The target is small ribosomal subunit protein bS6.

Target sequence: MRHYEVMVILDPDLEERAVSPLIETFLAVVRNGGGKVEKVDTWGRRRLSYEINKKPEGIYSVIDINATPDVVKELDRQLNLNESVLRTKVLRPETH

Starting binder sequence: ERIYRDLGDAKAAIIFAWQVGDRLELDVYPADEDDNSNEPVAEVDVRSLEELREVVRELRRNGIKVEVFLGKKGRLIEPLDFNQ

The predicted pose of the binder on its target:
């Protein structure tokens, strides 16, 4: 088990009520793999410093988890396949 | 400090600035549109937010779009806006 922080930028065209269910699908990947979700911090809809896929905004969420590297790799894989996810970054804050 | 060399031909970068004691440890990632790499291309220490601002200013001067996030105690805290 290692501490990871996953930053996710979601498509700003998502309906407000669709955001939480989408995030929950990714949290389920963590939990089903035996990981633990420590915190979900939603920074909300923010203007991007530059466009991603021609979107001038994104919905920012930061997910703190404890999971094995294999669980995180699967989470990252599913995030990268989802068309509503504009960007992901998997971070290991403990290396700091 | 030539962080733009480590970015190669990238046109965008994301910097995660981790506060560790009285310094900032910077992890620099290429961030062109479909680039979701989780491997930093540069790991650089700076001593203050002002030094971080100079890094951002230099990258922008070289035509690189930059987004910066502050982290502390193993957690991302907020984006930093150096648009001035």
């Amino acid at each position: 088990m290692r501490h990871y922080e996953v930053m996710v930028i979601l498509d700003p065209d998502l309906e407000e009520r669709a955001v939480s269910p989408l995030i929950e699908t990714f949290l389920a990947v963590v939990r089903n793999g035996g990981g633990k979700v420590e915190k979900v911090d939603t920074w909300g809809r923010r203007r991007l410093s530059y466009e991603i896929n021609k979107k001038p905004e994104g919905i920012y969420s930061v997910i703190d988890i404890n999971a094995t590297p294999d669980v995180v790799k699967e989470l990252d894989r599913q995030l990268n396949l989802n068309e509503s996810v504009l960007r992901t970054k998997v971070l290991r804050p403990e290396t700091h | 400090e030539r962080i733009y060399r480590d970015l190669g031909d990238a046109k965008a970068a994301i910097i995660f600035a981790w506060q560790v004691g009285d310094r900032l440890e910077l992890d620099v990632y290429p961030a062109d549109e479909d680039d979701n790499s989780n491997e930093p291309v540069a790991e650089v220490d700076v001593r203050s937010l002002e030094e971080l601002r100079e890094v951002v200013r230099e990258l922008r001067r070289n035509g690189i779009k930059v987004e910066v996030f502050l982290g502390k105690k193993g957690r991302l805290i907020e984006p930093l806006d150096f648009n001035q």

All structures and binding effects described here come from a prediction model, and none has been measured in the laboratory.

## Candidate 1

The starting binder, the first baseline, receives lysine in place of Glu67 and leucine in place of Arg75. Predicted binding is weaker. The model cannot place this candidate reliably, so only the old contacts offer clues. Glu67, on binder strand 4, hydrogen-bonds to target Tyr60, and Arg75, on strand 5, forms a salt bridge with target Asp64. Reversing one charge and removing the other may disrupt both interactions. The baseline stands.

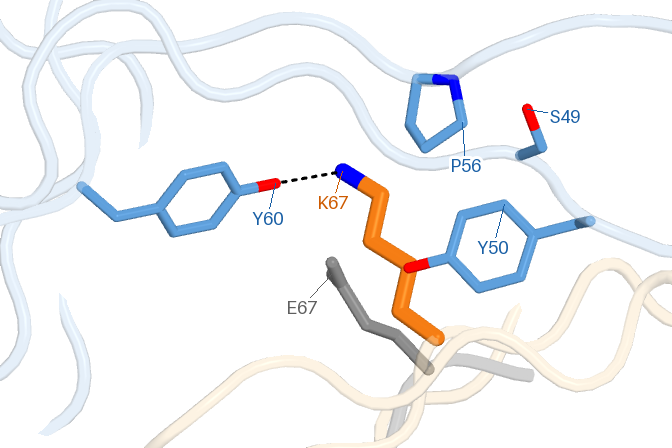
Lysine in place of binder Glu67 near target Ser49, Tyr50 and Tyr60, with the old side chain gray, the new one orange and target residues blue. In every panel, a dashed line is a polar contact in that particular model; the text goes by what most predictions agree on, which may be fewer bonds.

## Candidate 2

With proline in place of Asp27 and leucine in place of Pro79, predicted binding is about the same. On binder strand 2, Pro27 rests against target His96 where the aspartate made a hydrogen bond. Leu79 only grazes target Trp43 and Arg46, which the proline lay against. The contacts thin out without a clear cost, for no evident reason. Neither mutation is kept.

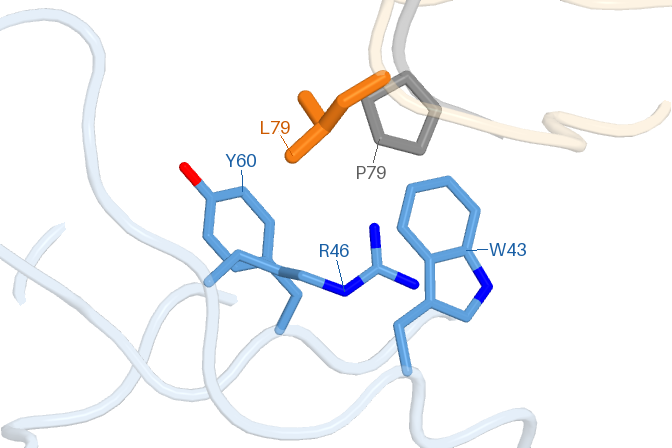
Leucine in place of binder Pro79, with target Trp43, Arg46 and Tyr60.

## Candidate 3

Histidine in place of Asn36 and glutamine in place of Glu67 are expected to enhance affinity greatly. His36, in a binder loop, keeps the asparagine's hydrogen bond to target Asn80 but drops the one to the backbone of target Thr88. Gln67 retains the bond to target Tyr60, adds one to target Arg87 and lies against target Tyr50. Its amide can both donate and accept hydrogen bonds, which may suit this polar patch, though the two mutations share the credit. This becomes the baseline.

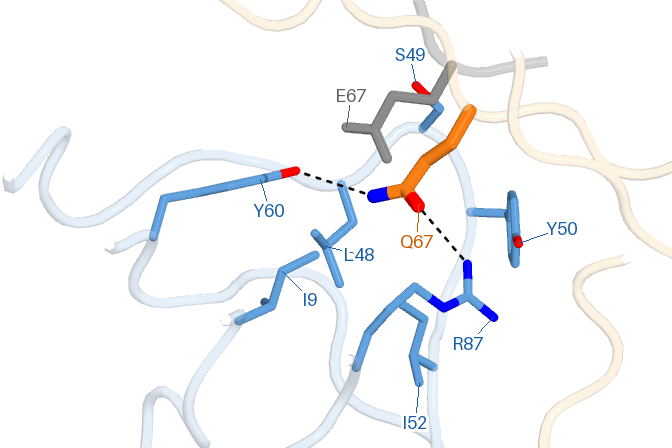
Glutamine in place of binder Glu67, among target Tyr50, Tyr60 and Arg87.

## Candidate 4

This candidate has phenylalanine in place of Asn38, tyrosine in place of Phe69 and tyrosine in place of Leu76. It comes out behind in the prediction and is dropped. Phe38 trades loop hydrogen bonds to target Asp76 and Val90 for broader packing. Tyr69 gains a hydrogen bond to target Tyr60 but leaves target Trp43. Binder Leu76 sits against target Glu5, Met7, Trp43 and Leu91, whereas Tyr76 holds no lasting contact, suggesting that the ring fits poorly there.

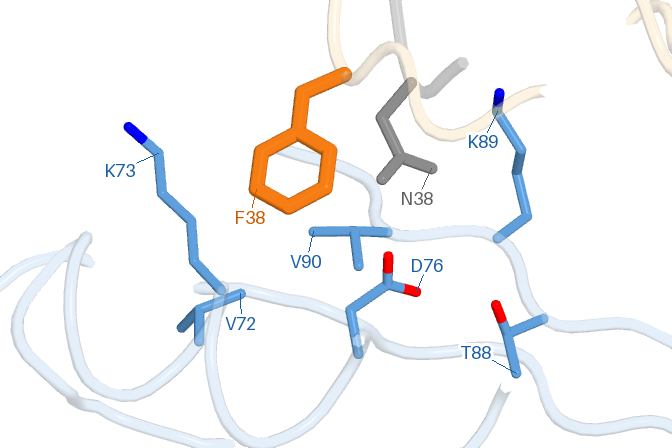
Phenylalanine in place of binder Asn38, near target Val72, Lys73, Asp76 and Val90.

## Candidate 5

Glutamate in place of Phe16, aspartate in place of Asn38 and glutamine in place of Arg75 make the binder far less likely to bind, by the model. No dependable complex emerges. Phe16, on binder strand 1, covers target Met7, Lys89 and Leu91, a largely nonpolar surface where a charge is probably costly. Asp38 could repel target Asp76, and Gln75 cannot keep the arginine's salt bridge, which in this baseline is with target Asp41. All are discarded.

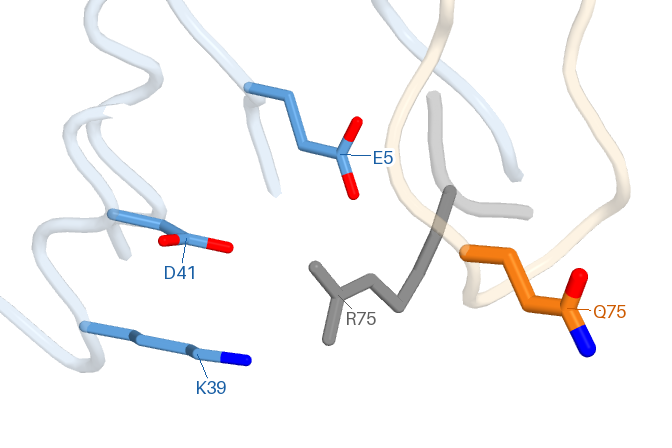
Glutamine in place of binder Arg75, with target Glu5, Lys39 and Asp41.

## Candidate 6

The mutations are tyrosine in place of Trp18, isoleucine in place of Gln19 and lysine in place of Glu33. Predicted binding is stronger. On binder strand 1, Tyr18 meets target His96 as the tryptophan did, and position 19 stays without a stable target contact. Lys33 gives up the glutamate's contact with target Ile52 and its bond to the backbone of target Asn53. Binder Pro79 gains contact with target Tyr60, but little here explains the gain. All three mutations enter the baseline.

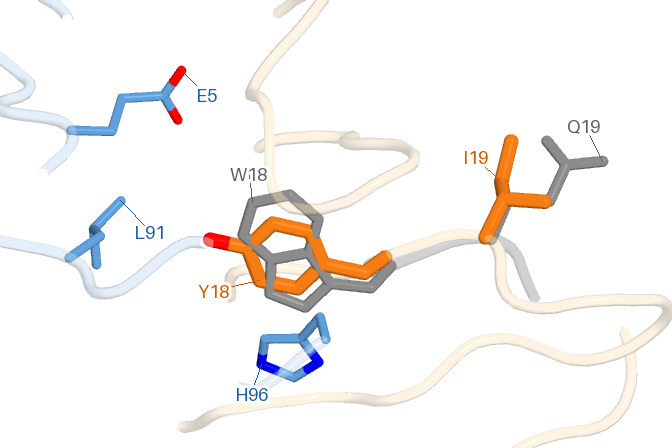
Tyrosine in place of binder Trp18 and isoleucine in place of Gln19, with target Glu5, Leu91 and His96.

## Candidate 7

Histidine in place of Phe16, tyrosine in place of Gln67 and asparagine in place of Gly74 are expected to reduce affinity sharply. The binder's placement becomes uncertain. Histidine offers a smaller, more polar ring to target Lys89 and Leu91, and tyrosine is unlikely to reproduce the glutamine's bonds to target Tyr60 and Arg87. Binder Gly74 hardly meets the target but may matter for the shape of its loop. The baseline is unchanged.

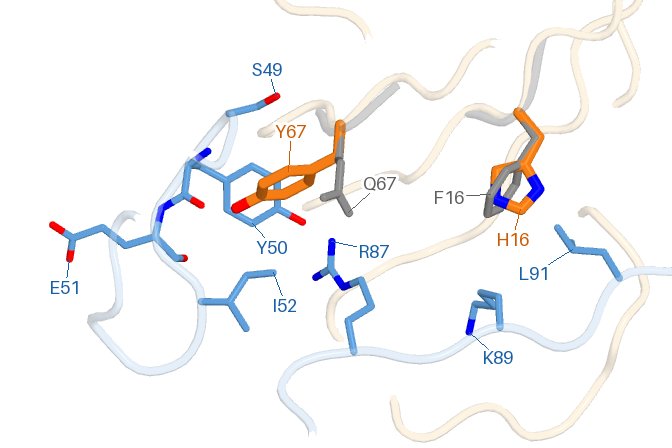
Tyrosine in place of binder Gln67 and histidine in place of Phe16, superimposed on the baseline's pose near target Tyr50, Arg87, Lys89 and Leu91.

## Candidate 8

With methionine in place of Glu25, methionine in place of Phe69 and serine in place of Asp81, the binder comes out behind in the prediction. Met69 reaches the same target residues as the phenylalanine: Met7, Trp43 and Tyr60. Met25 touches target His96 without the former hydrogen bond, and Ser81 loses the bond to target Ser49. These polar losses may contribute, as may binder Ile14 leaving target Arg87 and Lys89. Nothing carries forward.

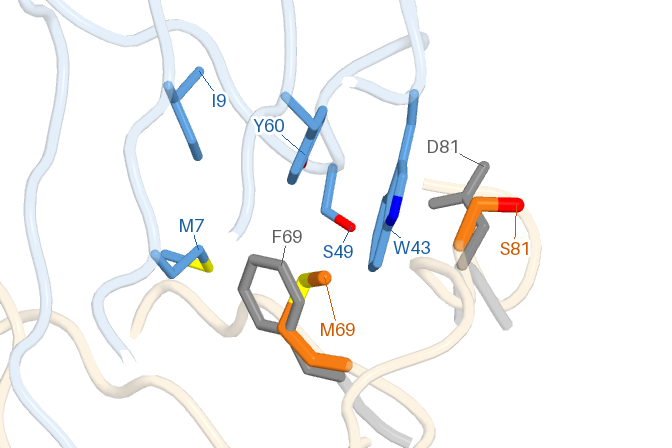
Methionine in place of binder Phe69 and serine in place of Asp81, with target Met7, Trp43, Ser49 and Tyr60.

## Candidate 9

Next come glutamate in place of Tyr18, serine in place of Asp35 and threonine in place of Gln67. Predicted binding is much weaker, and the model settles on no trustworthy arrangement. Glu18 removes the ring that lay against target His96, and threonine is probably too short to link target Tyr60 and Arg87. Binder Asp35, in a loop, only brushes target Lys89. The baseline holds.

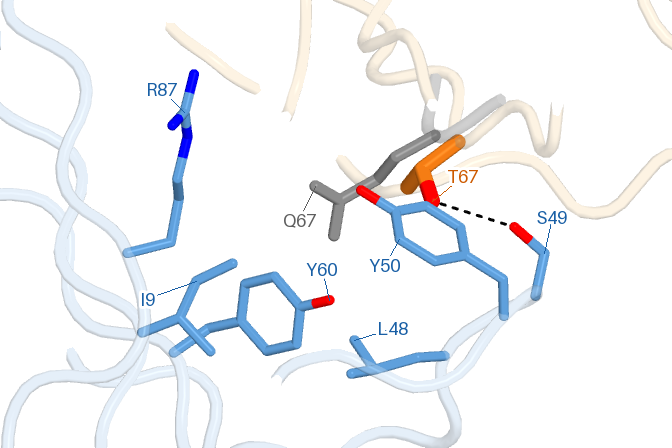
Threonine in place of binder Gln67, near target Tyr50, Tyr60 and Arg87.

## Candidate 10

Tryptophan in place of Phe16, phenylalanine in place of Leu76 and isoleucine in place of Pro79 leave the binder much less likely to bind, by the model. Trp16 keeps target Leu91 but loses target Lys89. Phe76 keeps target Trp43 and gains Val62, but no longer nestles against target Glu5, Met7 and Leu91. Ile79 adds contact with target Arg46. The larger rings may unsettle the fit, since binder Gln67 also loses its bond to target Arg87. The candidate is set aside.

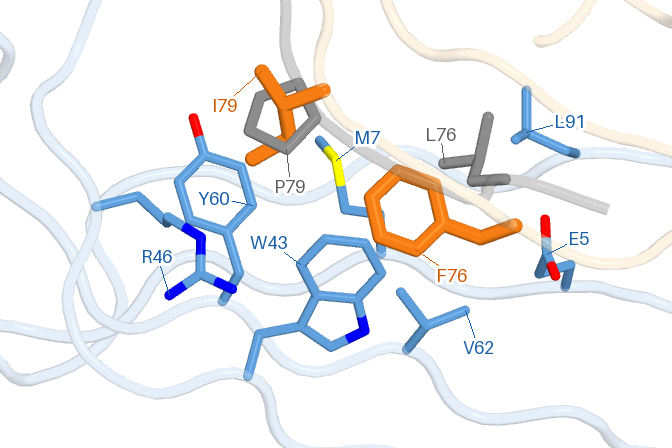
Phenylalanine in place of binder Leu76 and isoleucine in place of Pro79, with target Met7, Trp43, Arg46 and Val62.

## Candidate 11

Leucine in place of Ile77 and glutamine in place of Asn83 are expected to reduce affinity. Either side chain at binder position 77 just skims target Trp43, and position 83 has no persistent contact before or after. Binder Pro79 loses touch with target Tyr60, perhaps through a shift in strand 5, but the contacts explain little. The baseline stays.

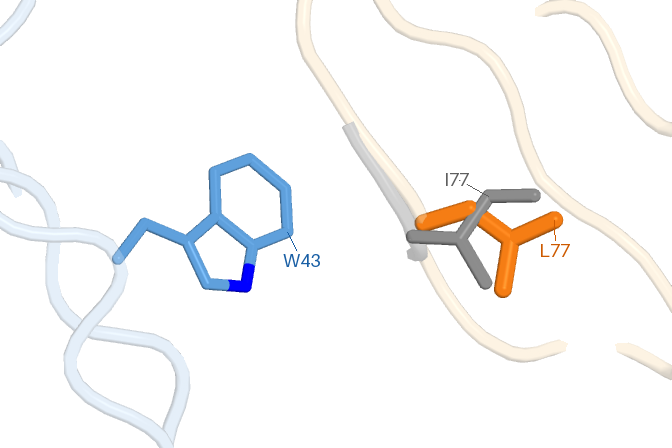
Leucine in place of binder Ile77, beside target Trp43.

## Candidate 12

For lysine in place of Val20 and lysine in place of Glu78, predicted binding is weaker. Lys20 hydrogen-bonds to the backbone of target His96, a residue the valine scarcely reached, while position 78 remains marginal to target Trp43. Meanwhile binder Glu25 loses its bond to target His96, and binder Asn38 its bond to target Asp76. The new contact seems not to repay these losses, and neither lysine is retained.

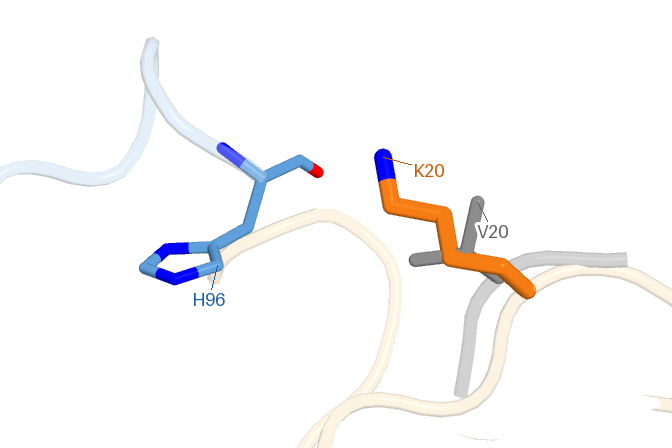
Lysine in place of binder Val20, beside target His96.

## Candidate 13

This candidate carries threonine in place of His36, leucine in place of Gly74 and tyrosine in place of Asp81. It comes out far behind in the prediction. Thr36 still meets target Asn80, and Leu74 loses the glycine's faint contacts. Tyr81 exchanges a hydrogen bond to target Ser49 for one to the backbone of target Arg47. Binder Gln67 loses its bond to target Arg87. Replacing a flexible loop glycine may add strain, though no cause is isolated. The baseline remains.

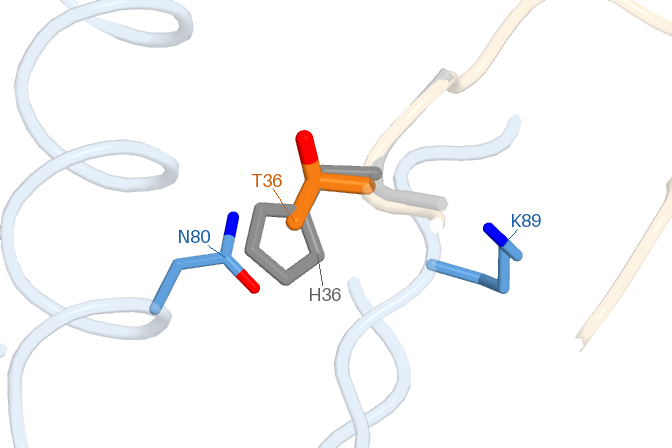
Threonine in place of binder His36, near target Asn80 and Lys89.

## Candidate 14

With leucine in place of Asn38 and isoleucine in place of Phe69, the binder is more likely to bind, by the model. Leu38 gives up hydrogen bonds and lies against target Val90 and Arg92, while binder His36 picks up a bond to target Asp76. Ile69 keeps target Met7 and Trp43 but releases Tyr60. Binder Leu76 now reaches target Val62, and binder Pro79 reaches target Arg46, suggesting that a compact residue at 69 lets strand 5 settle closer. The pair joins the baseline.

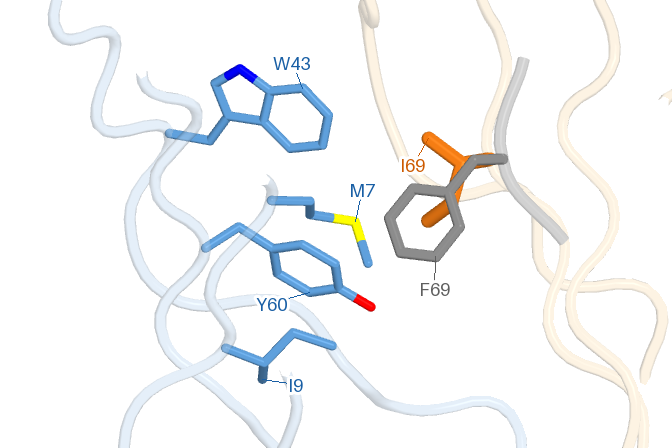
Isoleucine in place of binder Phe69, with target Met7, Ile9, Trp43 and Tyr60.

## Candidate 15

Aspartate in place of Ala31 and alanine in place of Val66 leave expected affinity essentially unchanged. Where Ala31 bonded to target Arg87 through its backbone, Asp31 forms a salt bridge with it and hydrogen-bonds to target Tyr50. Binder Gln67, however, loses its bonds to target Tyr60 and Arg87, so one polar network may simply replace another. Position 66 stays peripheral. The mutations are not adopted.

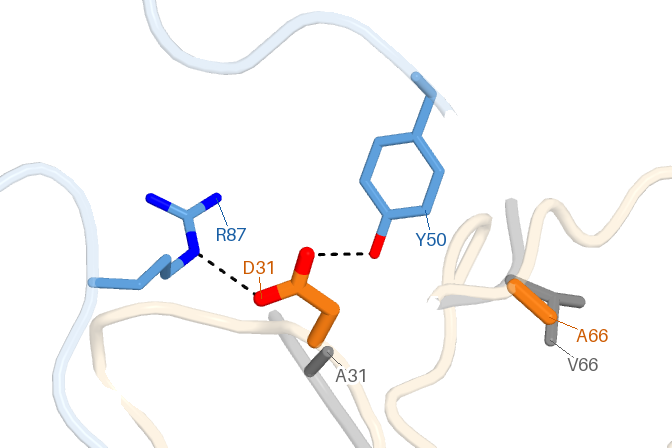
Aspartate in place of binder Ala31 and alanine in place of Val66, with target Tyr50 and Arg87.

## Candidate 16

The binder takes tryptophan in place of Tyr18, leucine in place of Tyr29 and histidine in place of Arg60. Predicted binding is far weaker. Trp18 adds target Leu91 to its contact with His96, while Leu29, on binder strand 2, keeps target Lys89 but loses Leu91. His60 loses a faint contact with target Ser49. Binder Phe16 also leaves target Met7. Earlier baselines accommodated Trp18, so the lost ring at 29 is a plausible contributor. The baseline is kept.

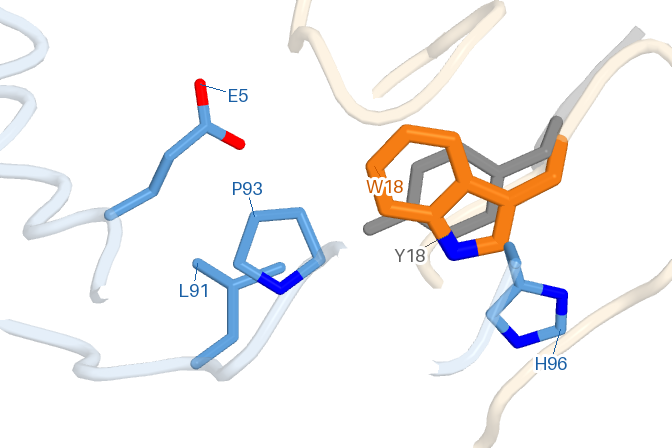
Tryptophan in place of binder Tyr18, near target Glu5, Leu91, Pro93 and His96.

## Candidate 17

Leucine in place of Lys65 and phenylalanine in place of Leu76 are expected to reduce affinity substantially. Leu65 rests on target Tyr50 as the lysine did. Phe76 touches the same target residues as the leucine but loses the backbone hydrogen bond to target Glu5, and neighboring binder Ile69 leaves target Trp43. Crowding is a reasonable inference, consistent with the other aromatic mutations at 76, though none was tested alone. Both are dropped.

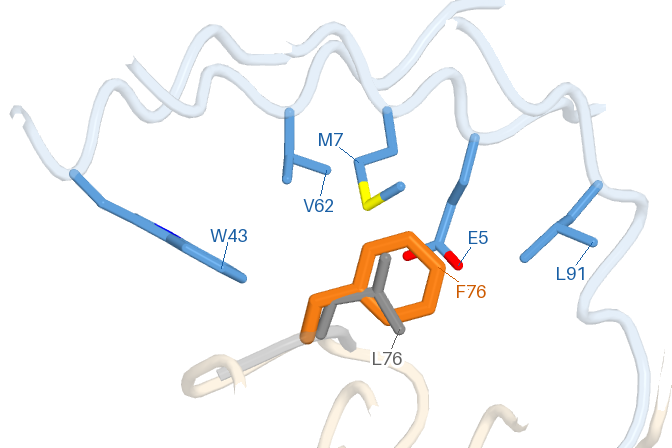
Phenylalanine in place of binder Leu76, among target Glu5, Met7, Trp43, Val62 and Leu91.

## Candidate 18

With isoleucine in place of Leu38 and proline in place of Lys65, the candidate comes out behind in the prediction. Ile38 keeps target Val90 and Arg92 and adds Leu91, while Pro65 still meets target Tyr50. The contacts do not account for the decline, though proline, lacking a backbone NH, may disturb binder strand 4. The baseline stands.

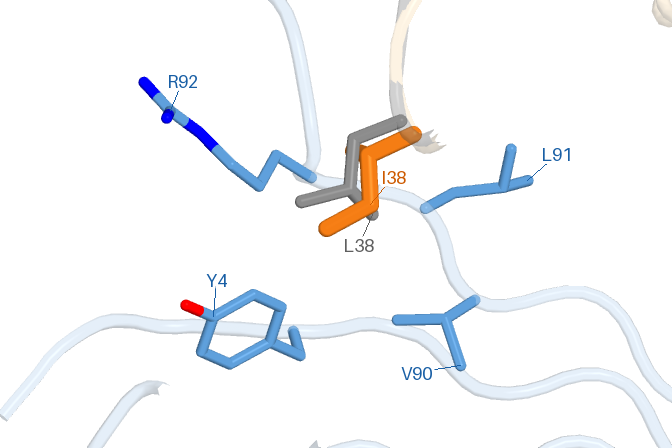
Isoleucine in place of binder Leu38, with target Val90, Leu91 and Arg92.

## The resulting design

Candidate 14 is the best overall, with a confidently modelled interface and much stronger predicted binding than the start. It carries Tyr18, Ile19, Lys33, His36, Leu38, Gln67 and Ile69.

Final binder sequence: ERIYRDLGDAKAAIIFAYIVGDRLELDVYPADKDDHSLEPVAEVDVRSLEELREVVRELRRNGIKVQVILGKKGRLIEPLDFNQ

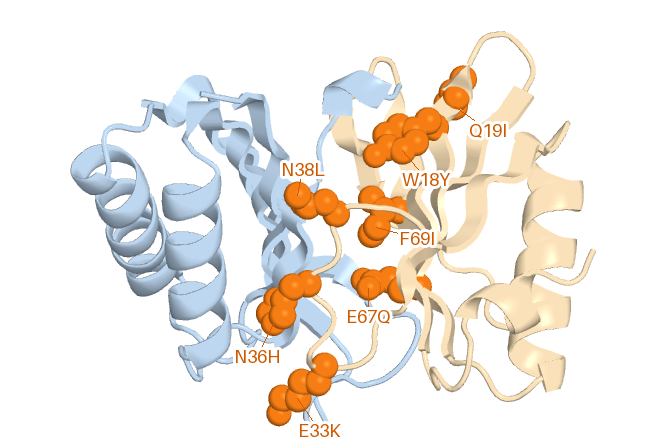
The final complex, with the target pale blue, the binder pale orange and side chains that differ from the start as orange spheres.

## What the predictions favor

The predictions favor a close nonpolar fit over target Met7, Trp43, Val62 and Leu91. On the binder, that means compact Ile69 and Leu76, with the rings of Phe16 and Tyr29 covering target Lys89 and Leu91. Binder Pro79 lies against target Trp43, Arg46 and Tyr60, although a candidate with leucine there is tolerated.

Around this core, the model favors an amide at binder position 67 to link target Tyr60 and Arg87, an arginine at 75 to pair with a target aspartate, and Lys65 against target Tyr50. Binder Tyr18, Glu25 and Asp27 surround target His96. In the binder loop, His36 bonds to target Asp76 and Leu38 covers target Val90 and Arg92.

The predictions discourage aromatic residues at binder position 76, glutamate, histidine or tryptophan at 16, lysine, tyrosine or threonine at 67, and replacing Gly74 or Arg75. Every mutation was tested alongside others, so these preferences remain inferences. A new contact is most promising when it leaves the existing ones intact.